Substitutions in a nanobody against an Lrp/AsnC ligand binding domain protein

The target was the Lrp/AsnC ligand binding domain-containing protein from Paracoccaceae bacterium.

Target sequence: MHCVFVQFRCTPGRTYEVATAIYDREIVSELFSTSGEWDLIAKVYVPDGADIGHYLSENLFDVPGISRTLTTMTFKAF

Starting nanobody, numbered sequentially along the chain: QVQLVESGGGLVQAGGSLRLSCAASGSISSLRMMGWYRQAPGKQRDFLAVILRSERTTYADSVKGRFTISRDNAKNTAYLQMNSLKVEDTAVYYCAANEPANRRDLYWGQGTQVTVSS

Predicted structure:
Amino acid sequence: MHCVFVQFRCTPGRTYEVATAIYDREIVSELFSTSGEWDLIAKVYVPDGADIGHYLSENLFDVPGISRTLTTMTFKAF
Amino acid sequence: QVQLVESGGGLVQAGGSLRLSCAASGSISSLRMMGWYRQAPGKQRDFLAVILRSERTTYADSVKGRFTISRDNAKNTAYLQMNSLKVEDTAVYYCAANEPANRRDLYWGQGTQVTVSS
């Protein structure tokens, strides 16, 4: 499995609702609320060799109330 | 410990179909992801498809439209329906799965041989 981090900006006033829906997605390992420009950050494991963009779109990005995402790819765990 | 056993491989003519099964057993409460990979001699292991407990699926572009992954959560079993088989599909097919306690690492089956003749 390959580890990626996804940051979310939510529609104003809907962050708790969106966080609950994201947390219920089985691909989400951990979810935190964050300060600053982004509202949430998730840790996600993606099957090795799968298209990361398709995998996230099909399993995560269909949650209503997400306004923006930023995916940070990782290369090596220490 | 989780054990994965593939079955349903064999010899088939090009244009034919096969259905692979992967039965999971051992000390498991549930499996999250179940998936299929393949490896031809001298090549890297290729991703084919994955299915989640929710039955959401993701396919490699090379098999989309020809292969269908499914699962039976009550039996801890995944299936790969392979249609319109080509000689290029000849490989050892491996089942993979993970469990809730370890989402990073995969359990692997021993593999089942699929041979497509022209």

All structures and binding effects described here were computed, and only experiments could confirm them.

1. The first substitution was Arg53Val in CDR2, where the arginine's backbone hydrogen-bonded to target Glu26. The variant scored far below the reference, at this point the starting design, and no reliable complex was predicted. A backbone bond alone did not explain this; perhaps the positive charge mattered near the glutamate, or the β-branched valine distorted the loop.

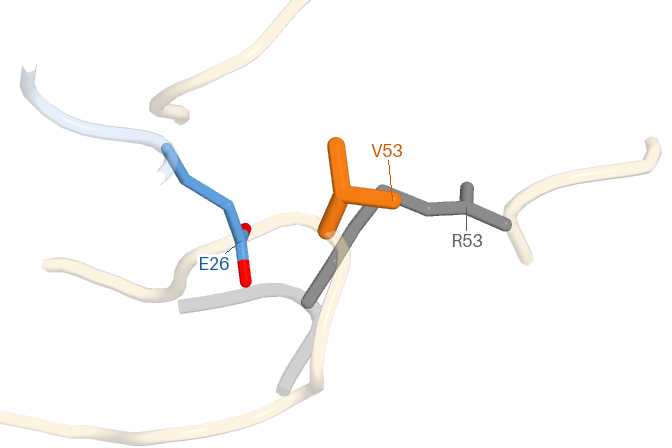
Arg53Val beside target Glu26, with the old side chain in gray, the new one in orange and target residues in blue. In every panel, a dashed line is a polar contact in that particular model; only those that persist from model to model count as bonds in the text.

2. Arg104Ile changed a CDR3 residue that lay against target Tyr45 and shared a backbone-to-backbone hydrogen bond with target Met1. This too scored far below the reference. The nanobody could not be placed with confidence, suggesting that a branched hydrocarbon was no substitute for the long, charged arginine.

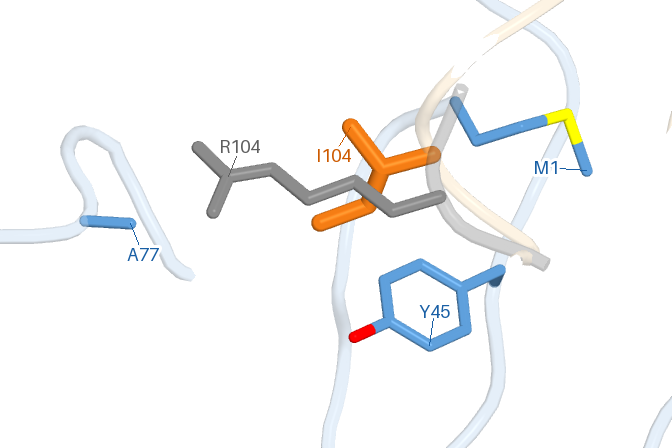
Arg104Ile laid onto the reference pose, with target Met1, Tyr45 and Ala77.

3. In CDR2, Thr58Asn replaced a threonine that rested on target Tyr55 and hydrogen-bonded to target Glu58. The variant scored below the reference. Asparagine kept both contacts and added a hydrogen bond to target Asn59, so the contacts did not account for the drop. An extra hydrogen bond need not be a gain, since polar groups must give up water to form it.

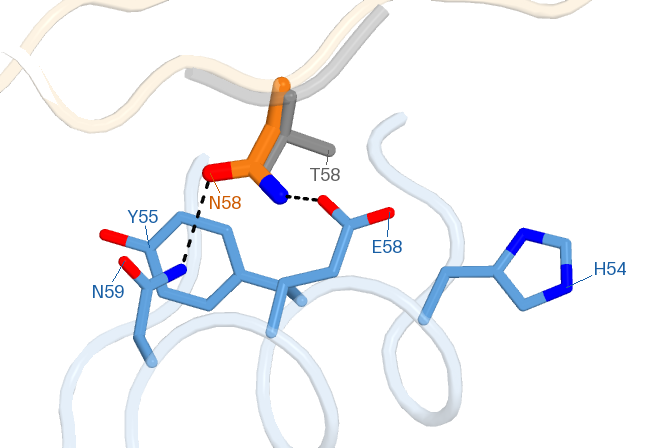
Thr58Asn among target His54, Tyr55, Glu58 and Asn59.

4. Arg104Asn put a short amide in place of the arginine that touched target Tyr45 and the backbone of target Met1. It scored far below the reference and gave no dependable binding arrangement. With polar and hydrophobic replacements faring alike, arginine's reach or charge seemed the likely requirement.

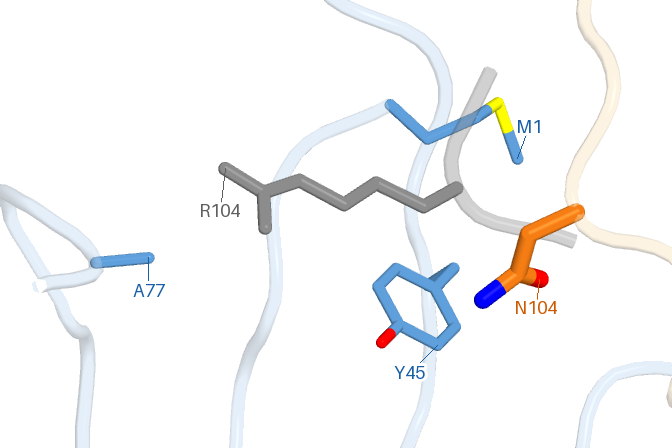
Arg104Asn superimposed on the reference pose, near target Met1, Tyr45 and Ala77.

5. Arg32Asn, Asn98Asp and Arg103Phe came together. In CDR1, Arg32 lay against target Glu26 and hydrogen-bonded to its backbone. In CDR3, Asn98 grazed target Met1, while Arg103 bonded to the target backbone at Glu26 and Val28 and touched target Ser29 and Tyr45. The combination scored far below the reference, with no trustworthy complex. Making the binder more negative near Glu26 may have hurt, but no single substitution could be blamed.

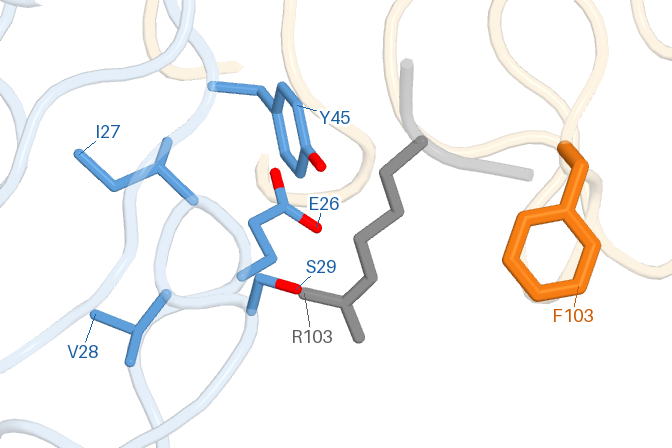
Arg103Phe overlaid on the reference pose, with target Glu26, Ile27, Val28, Ser29 and Tyr45.

6. Met33Leu altered a CDR1 residue in contact with target Met1 and Pro47. The variant scored above the reference and took its place. Leu33 touched only Pro47; elsewhere, binder Thr58 gained a hydrogen bond to target Asn59, and binder Arg32 stopped packing against target Glu26. Leucine is less flexible than methionine and may have covered the proline ring at a smaller cost in freedom of motion.

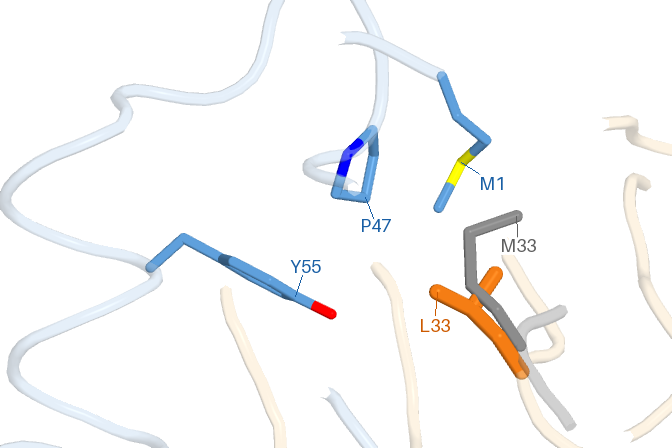
Met33Leu with target Met1, Pro47 and Tyr55.

7. Arg56Lys exchanged one basic residue for another in CDR2. The arginine lay against target Arg25 despite their like charges, hydrogen-bonded to the backbone of target Glu58 and formed a salt bridge with target Asp62. Lysine scored far below the Leu33 reference and left the binding geometry uncertain. Positive charge was apparently insufficient, and the flat guanidinium group, with its several hydrogen-bond donors, probably mattered.

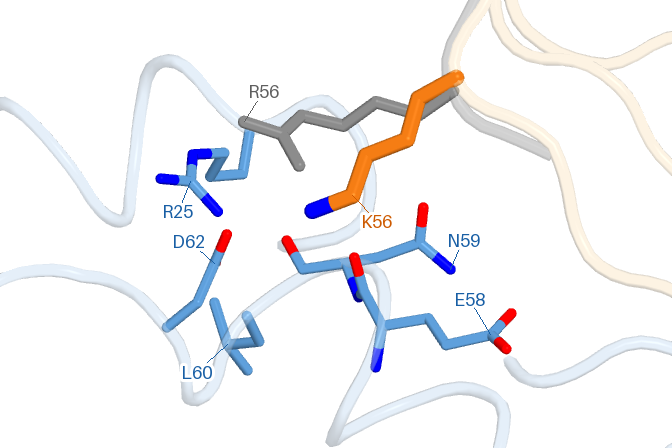
Arg56Lys laid onto the reference pose, among target Arg25, Glu58, Asn59 and Asp62.

8. Arg103Pro replaced the CDR3 arginine that now touched target Ser29 and bonded to the target backbone at Glu26 and Val28. Scoring above the reference, it was carried forward with Leu33. Proline sat against target Ser29 and Tyr45. Around target Glu26, binder Arg32 regained its packing, Leu52 lost its own, and Arg53 and Ser54 lost their backbone hydrogen bonds. Proline may have stiffened the loop while offering the tyrosine a nonpolar surface, outweighing the lost bonds.

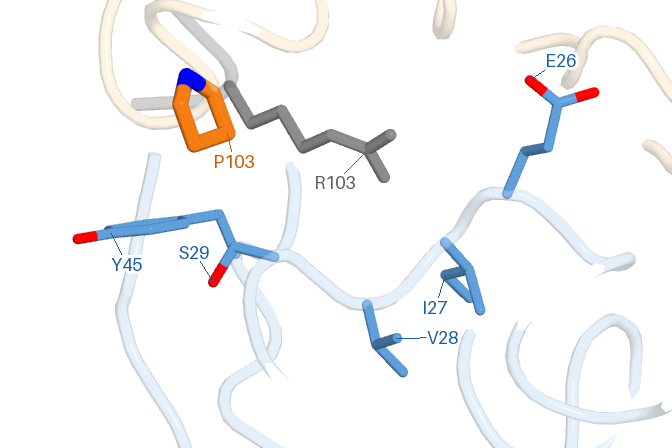
Arg103Pro beside target Glu26, Val28, Ser29 and Tyr45.

9. Leu106Arg introduced a charge where a CDR3 leucine rested on target Met1. The result scored below the new reference. Arg106 only brushed Met1, and other contacts shifted: binder Ser54 and Pro100 engaged target Glu26, while binder Arg32, Phe47 and Leu52 each lost some packing. The nonpolar methionine side chain probably preferred a hydrophobic neighbor.

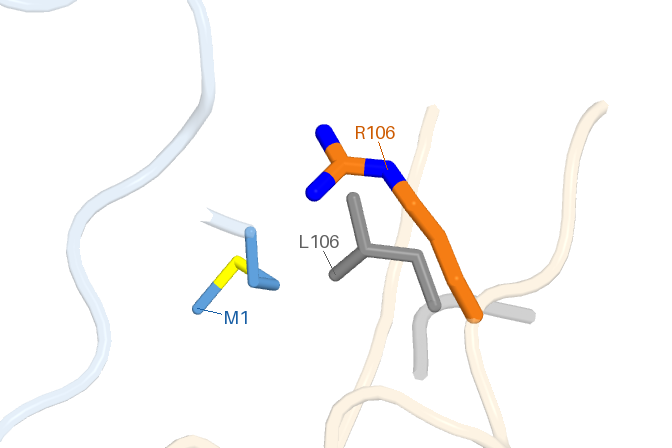
Leu106Arg next to target Met1.

10. Thr57Ser removed a methyl group from a CDR2 residue that scarcely reached target Glu58 and Asn59. It scored about level with the reference and was not kept. Serine was equally peripheral, so the methyl group seemed to contribute little.

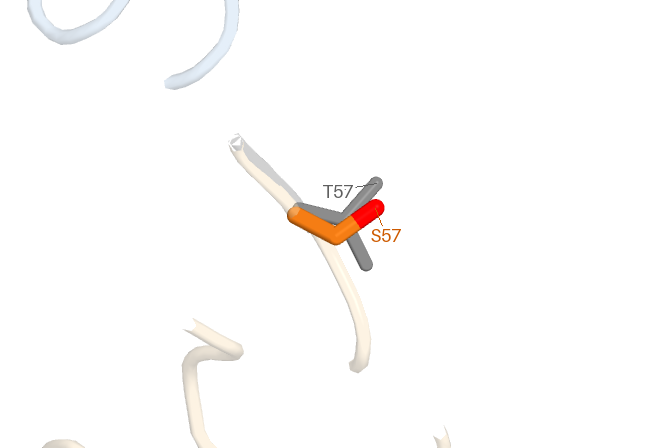
Thr57Ser, with no target residue near enough to be drawn.

11. The next variant combined Leu52Ile, Arg53Asn and Asn98Val. Leu52, in CDR2, contacted target Ile27 and Asn59; Arg53 by now lay against target Glu26 and formed a salt bridge with it; Asn98 hardly touched target Met1. It scored far below the reference, and no convincing complex emerged. Loss of the salt bridge was a plausible cause, in keeping with Arg53Val, although the other substitutions could have contributed.

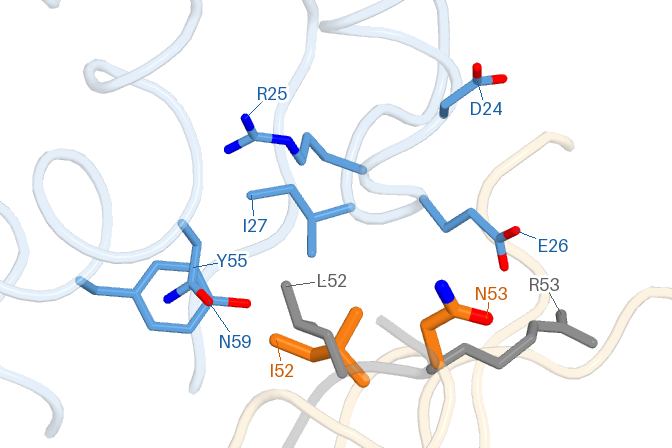
Leu52Ile and Arg53Asn with target Arg25, Glu26, Ile27, Tyr55 and Asn59.

12. Ser54Gly, Thr58Ala and Leu106Tyr were made together. Ser54, in CDR2, had no stable target contact, Thr58 touched target Tyr55 and hydrogen-bonded to target Glu58 and Asn59, and Leu106 lay on target Met1. This set scored far below the reference. Gly54 still lacked a steady partner and Tyr106 still met Met1, while Ala58 kept the Tyr55 contact without the hydrogen bonds. The missing threonine hydroxyl was the most visible loss, but glycine's flexibility or tyrosine's bulk might also have been costly.

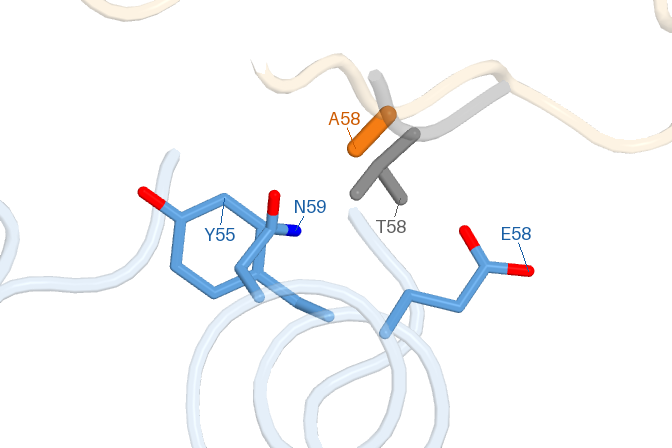
Thr58Ala facing target Tyr55, Glu58 and Asn59.

13. Arg32Tyr, Arg53Lys and Thr58His followed. Both arginines touched target Glu26, with Arg32 bonding to the target backbone at Glu26 and Val28 and Arg53 supplying the salt bridge; Thr58 engaged target Tyr55, Glu58 and Asn59. The variant scored below the reference. Tyr32 only skimmed Glu26, and Lys53 touched it without a salt bridge. His58 lay against target His54 and Tyr55 and kept the bond to Glu58 but not Asn59, while binder Ser54 gained one to the backbone of target Arg25. Poorer polar pairing around Glu26 was a possible cause, though the effects were not separated.

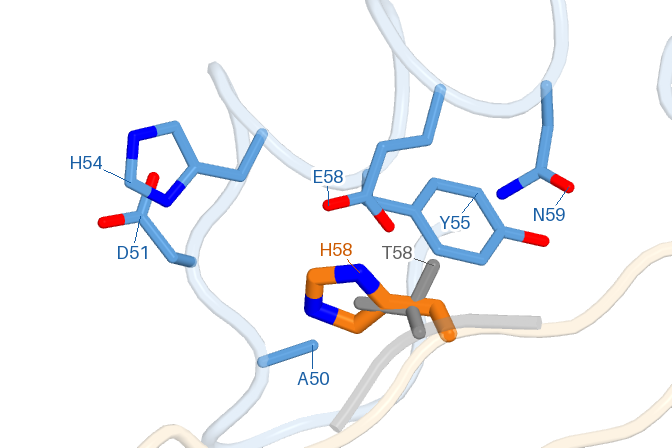
Thr58His near target His54, Tyr55, Glu58 and Asn59.

14. Thr57Leu placed a larger, nonpolar side chain where threonine had only fringe contact with target Glu58 and Asn59. Variant and reference scored about the same, and threonine stayed. Leucine made the same marginal contacts, although binder Phe47 lost its packing against target Pro47. Together with Thr57Ser, this suggested a tolerant position.

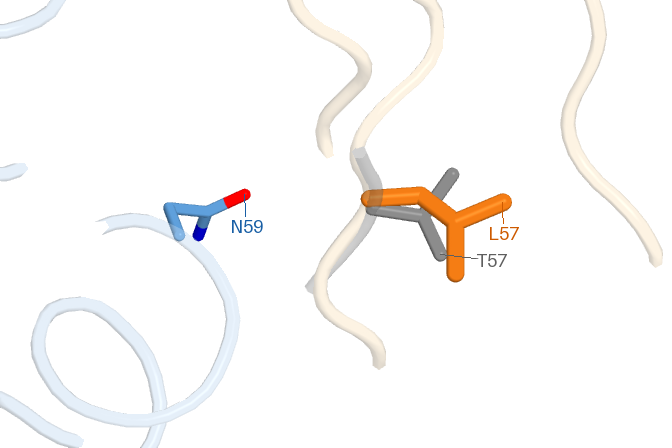
Thr57Leu near target Asn59.

15. Leu52Tyr, Arg56Gln and Thr58Met all fell in CDR2. Leu52 touched target Ile27 and Asn59; Arg56 contacted target Arg25, Glu58, Asn59 and Asp62; Thr58 lay on target Tyr55 and bonded to target Glu58 and Asn59. Together they scored far below the reference, with no reliable placement on the target. Earlier single substitutions at 56 and 58 had each been harmful, making both positions suspects, while the effect of Tyr52 remained unknown.

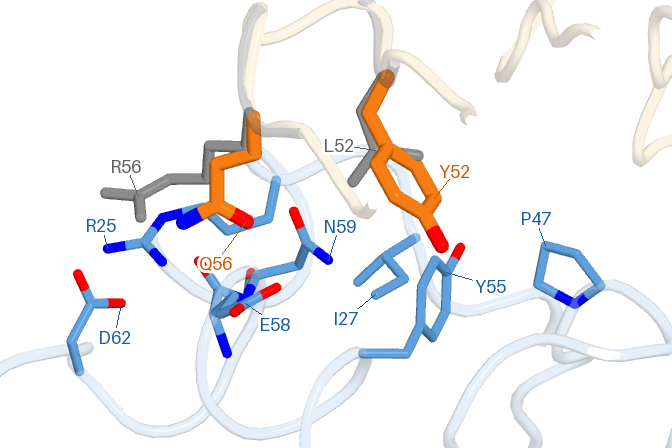
Arg56Gln and Leu52Tyr superimposed on the reference pose, with target Arg25, Ile27, Tyr55, Glu58, Asn59 and Asp62.

16. Pro103Ile replaced the proline resting on target Ser29 and Tyr45. It scored on a par with the reference, so proline was retained. Isoleucine kept those contacts and also reached target Ile27 and Val28, while binder Arg32 gained a salt bridge with target Glu26. The tie suggested that a modest nonpolar side chain mattered more here than proline's particular rigidity.

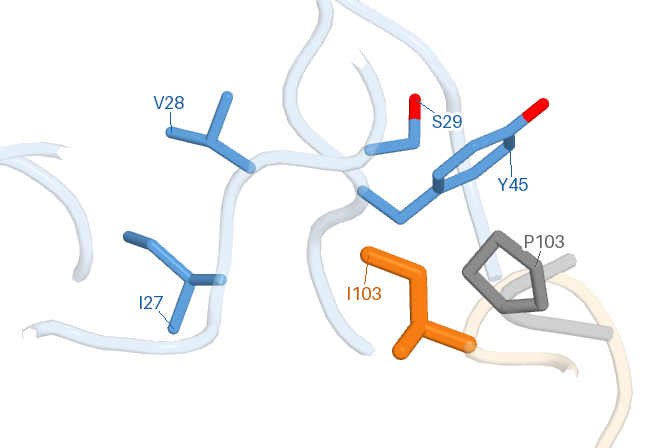
Pro103Ile with target Ile27, Val28, Ser29 and Tyr45.

17. Arg32Asn, Leu52Asn and Leu106Met changed one residue in each CDR. Arg32 touched target Glu26 and bonded to the target backbone there and at Val28, Leu52 lay against target Ile27 and Asn59, and Leu106 contacted target Met1. This variant scored above the reference, and all three substitutions were carried forward. Asn32 kept the backbone bond to Glu26, Asn52 bonded to the target backbone at Arg25 and Glu26, and Met106 still covered Met1. Binder Ser54 gained a hydrogen bond to Glu26, and binder Val50 lost contact with target Tyr55. Binder Arg56 traded its packing on Asn59 for a hydrogen bond and lost its salt bridge to target Asp62. Short amides may have suited this stretch of target backbone, but no substitution was tested alone. Arg32Asn had also appeared in variant 5, a reminder that a poor combination need not condemn each member.

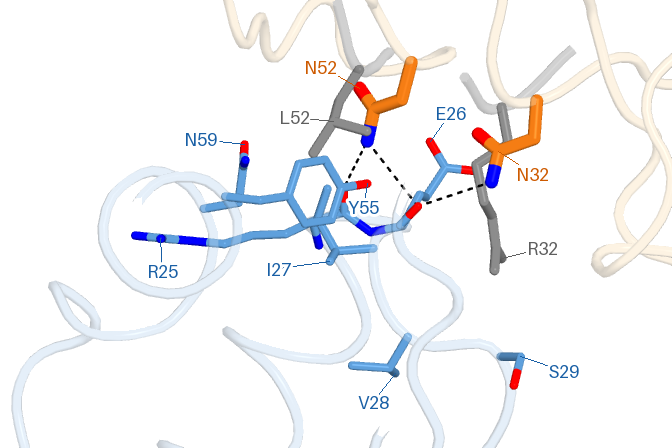
Leu52Asn and Arg32Asn with target Arg25, Glu26, Ile27, Val28 and Asn59.

18. Arg104Met changed the CDR3 arginine whose contact was now with target Tyr45 alone. It scored far below the updated reference. Methionine touched both Tyr45 and target Met1, and binder Leu33 also reached Met1, but hydrogen bonds from binder Asn52 to target Glu26 and from binder Arg56 to target Asn59 disappeared. Since isoleucine, asparagine and methionine all fared badly, arginine's charged head was probably important, although no direct partner for the charge was evident.

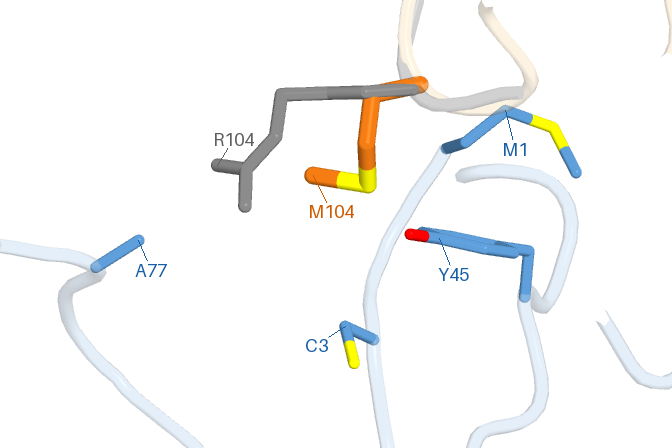
Arg104Met among target Met1, Cys3, Tyr45 and Ala77.

19. Ser54Thr added a methyl group to the CDR2 serine that hydrogen-bonded to target Glu26. The variant scored roughly even with the reference and was not adopted. Threonine bonded instead to the backbone of target Arg25 and touched Arg25 and Glu26, while binder Arg56 reached target Ile27. One set of contacts seemingly replaced another of similar worth.

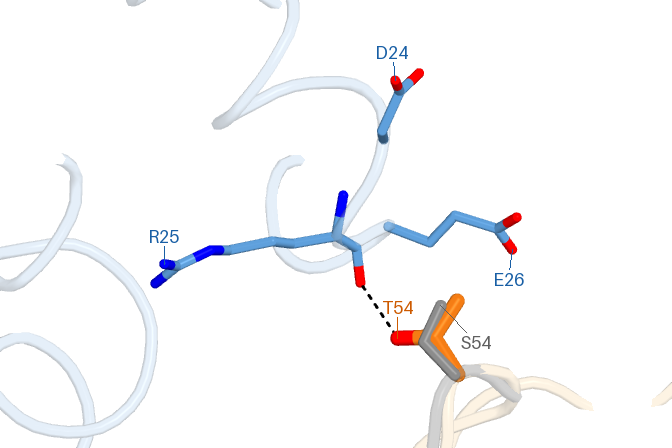
Ser54Thr beside target Asp24, Arg25 and Glu26.

The best design overall was variant 17, carrying Arg32Asn, Met33Leu, Leu52Asn, Arg103Pro and Leu106Met. It scored far above the starting nanobody, and its interface was predicted with confidence.

Final sequence: QVQLVESGGGLVQAGGSLRLSCAASGSISSLNLMGWYRQAPGKQRDFLAVINRSERTTYADSVKGRFTISRDNAKNTAYLQMNSLKVEDTAVYYCAANEPANPRDMYWGQGTQVTVSS

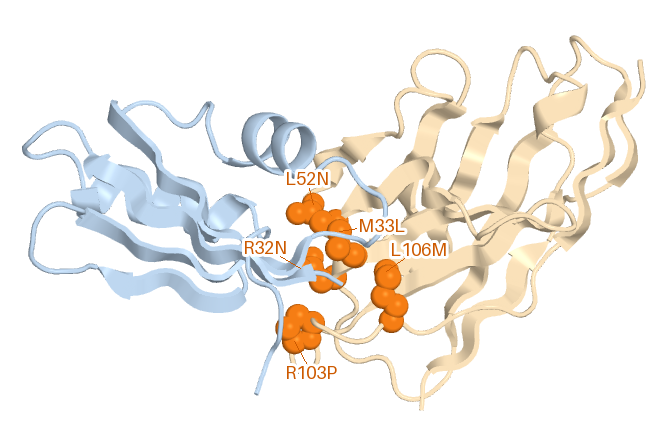
The whole final complex, with the target in pale blue, the binder in pale orange and side chains that differ from the start as orange spheres.

The predictions favored polar binder residues around target Arg25 and Glu26: Asn32 and Asn52, supported only as part of a combination, bonded to the target backbone, while Arg53 paired with the glutamate and either serine or threonine served at 54. Toward target Tyr55, Glu58 and Asn59, they favored the guanidinium of binder Arg56 and the small, hydroxyl-bearing Thr58. Nonpolar side chains suited the remaining loop sites, with Leu33 on target Pro47, proline or isoleucine at 103 on target Tyr45, and leucine or methionine at 106 on target Met1. The exception was position 104, also against Tyr45, where nothing tried could replace arginine.

Other binder contacts went untested: Tyr37 with the backbone of target Asp48, Phe47 with target Pro47, Gly49 and Ala50, Val50 with target Pro47, and Lys64 in a salt bridge with target Glu58. Binder position 57 tolerated change without benefit. The predictions disfavored neutral replacements for Arg53 or Arg104, even lysine for Arg56, the substitutions tried at Thr58, and arginine at 106.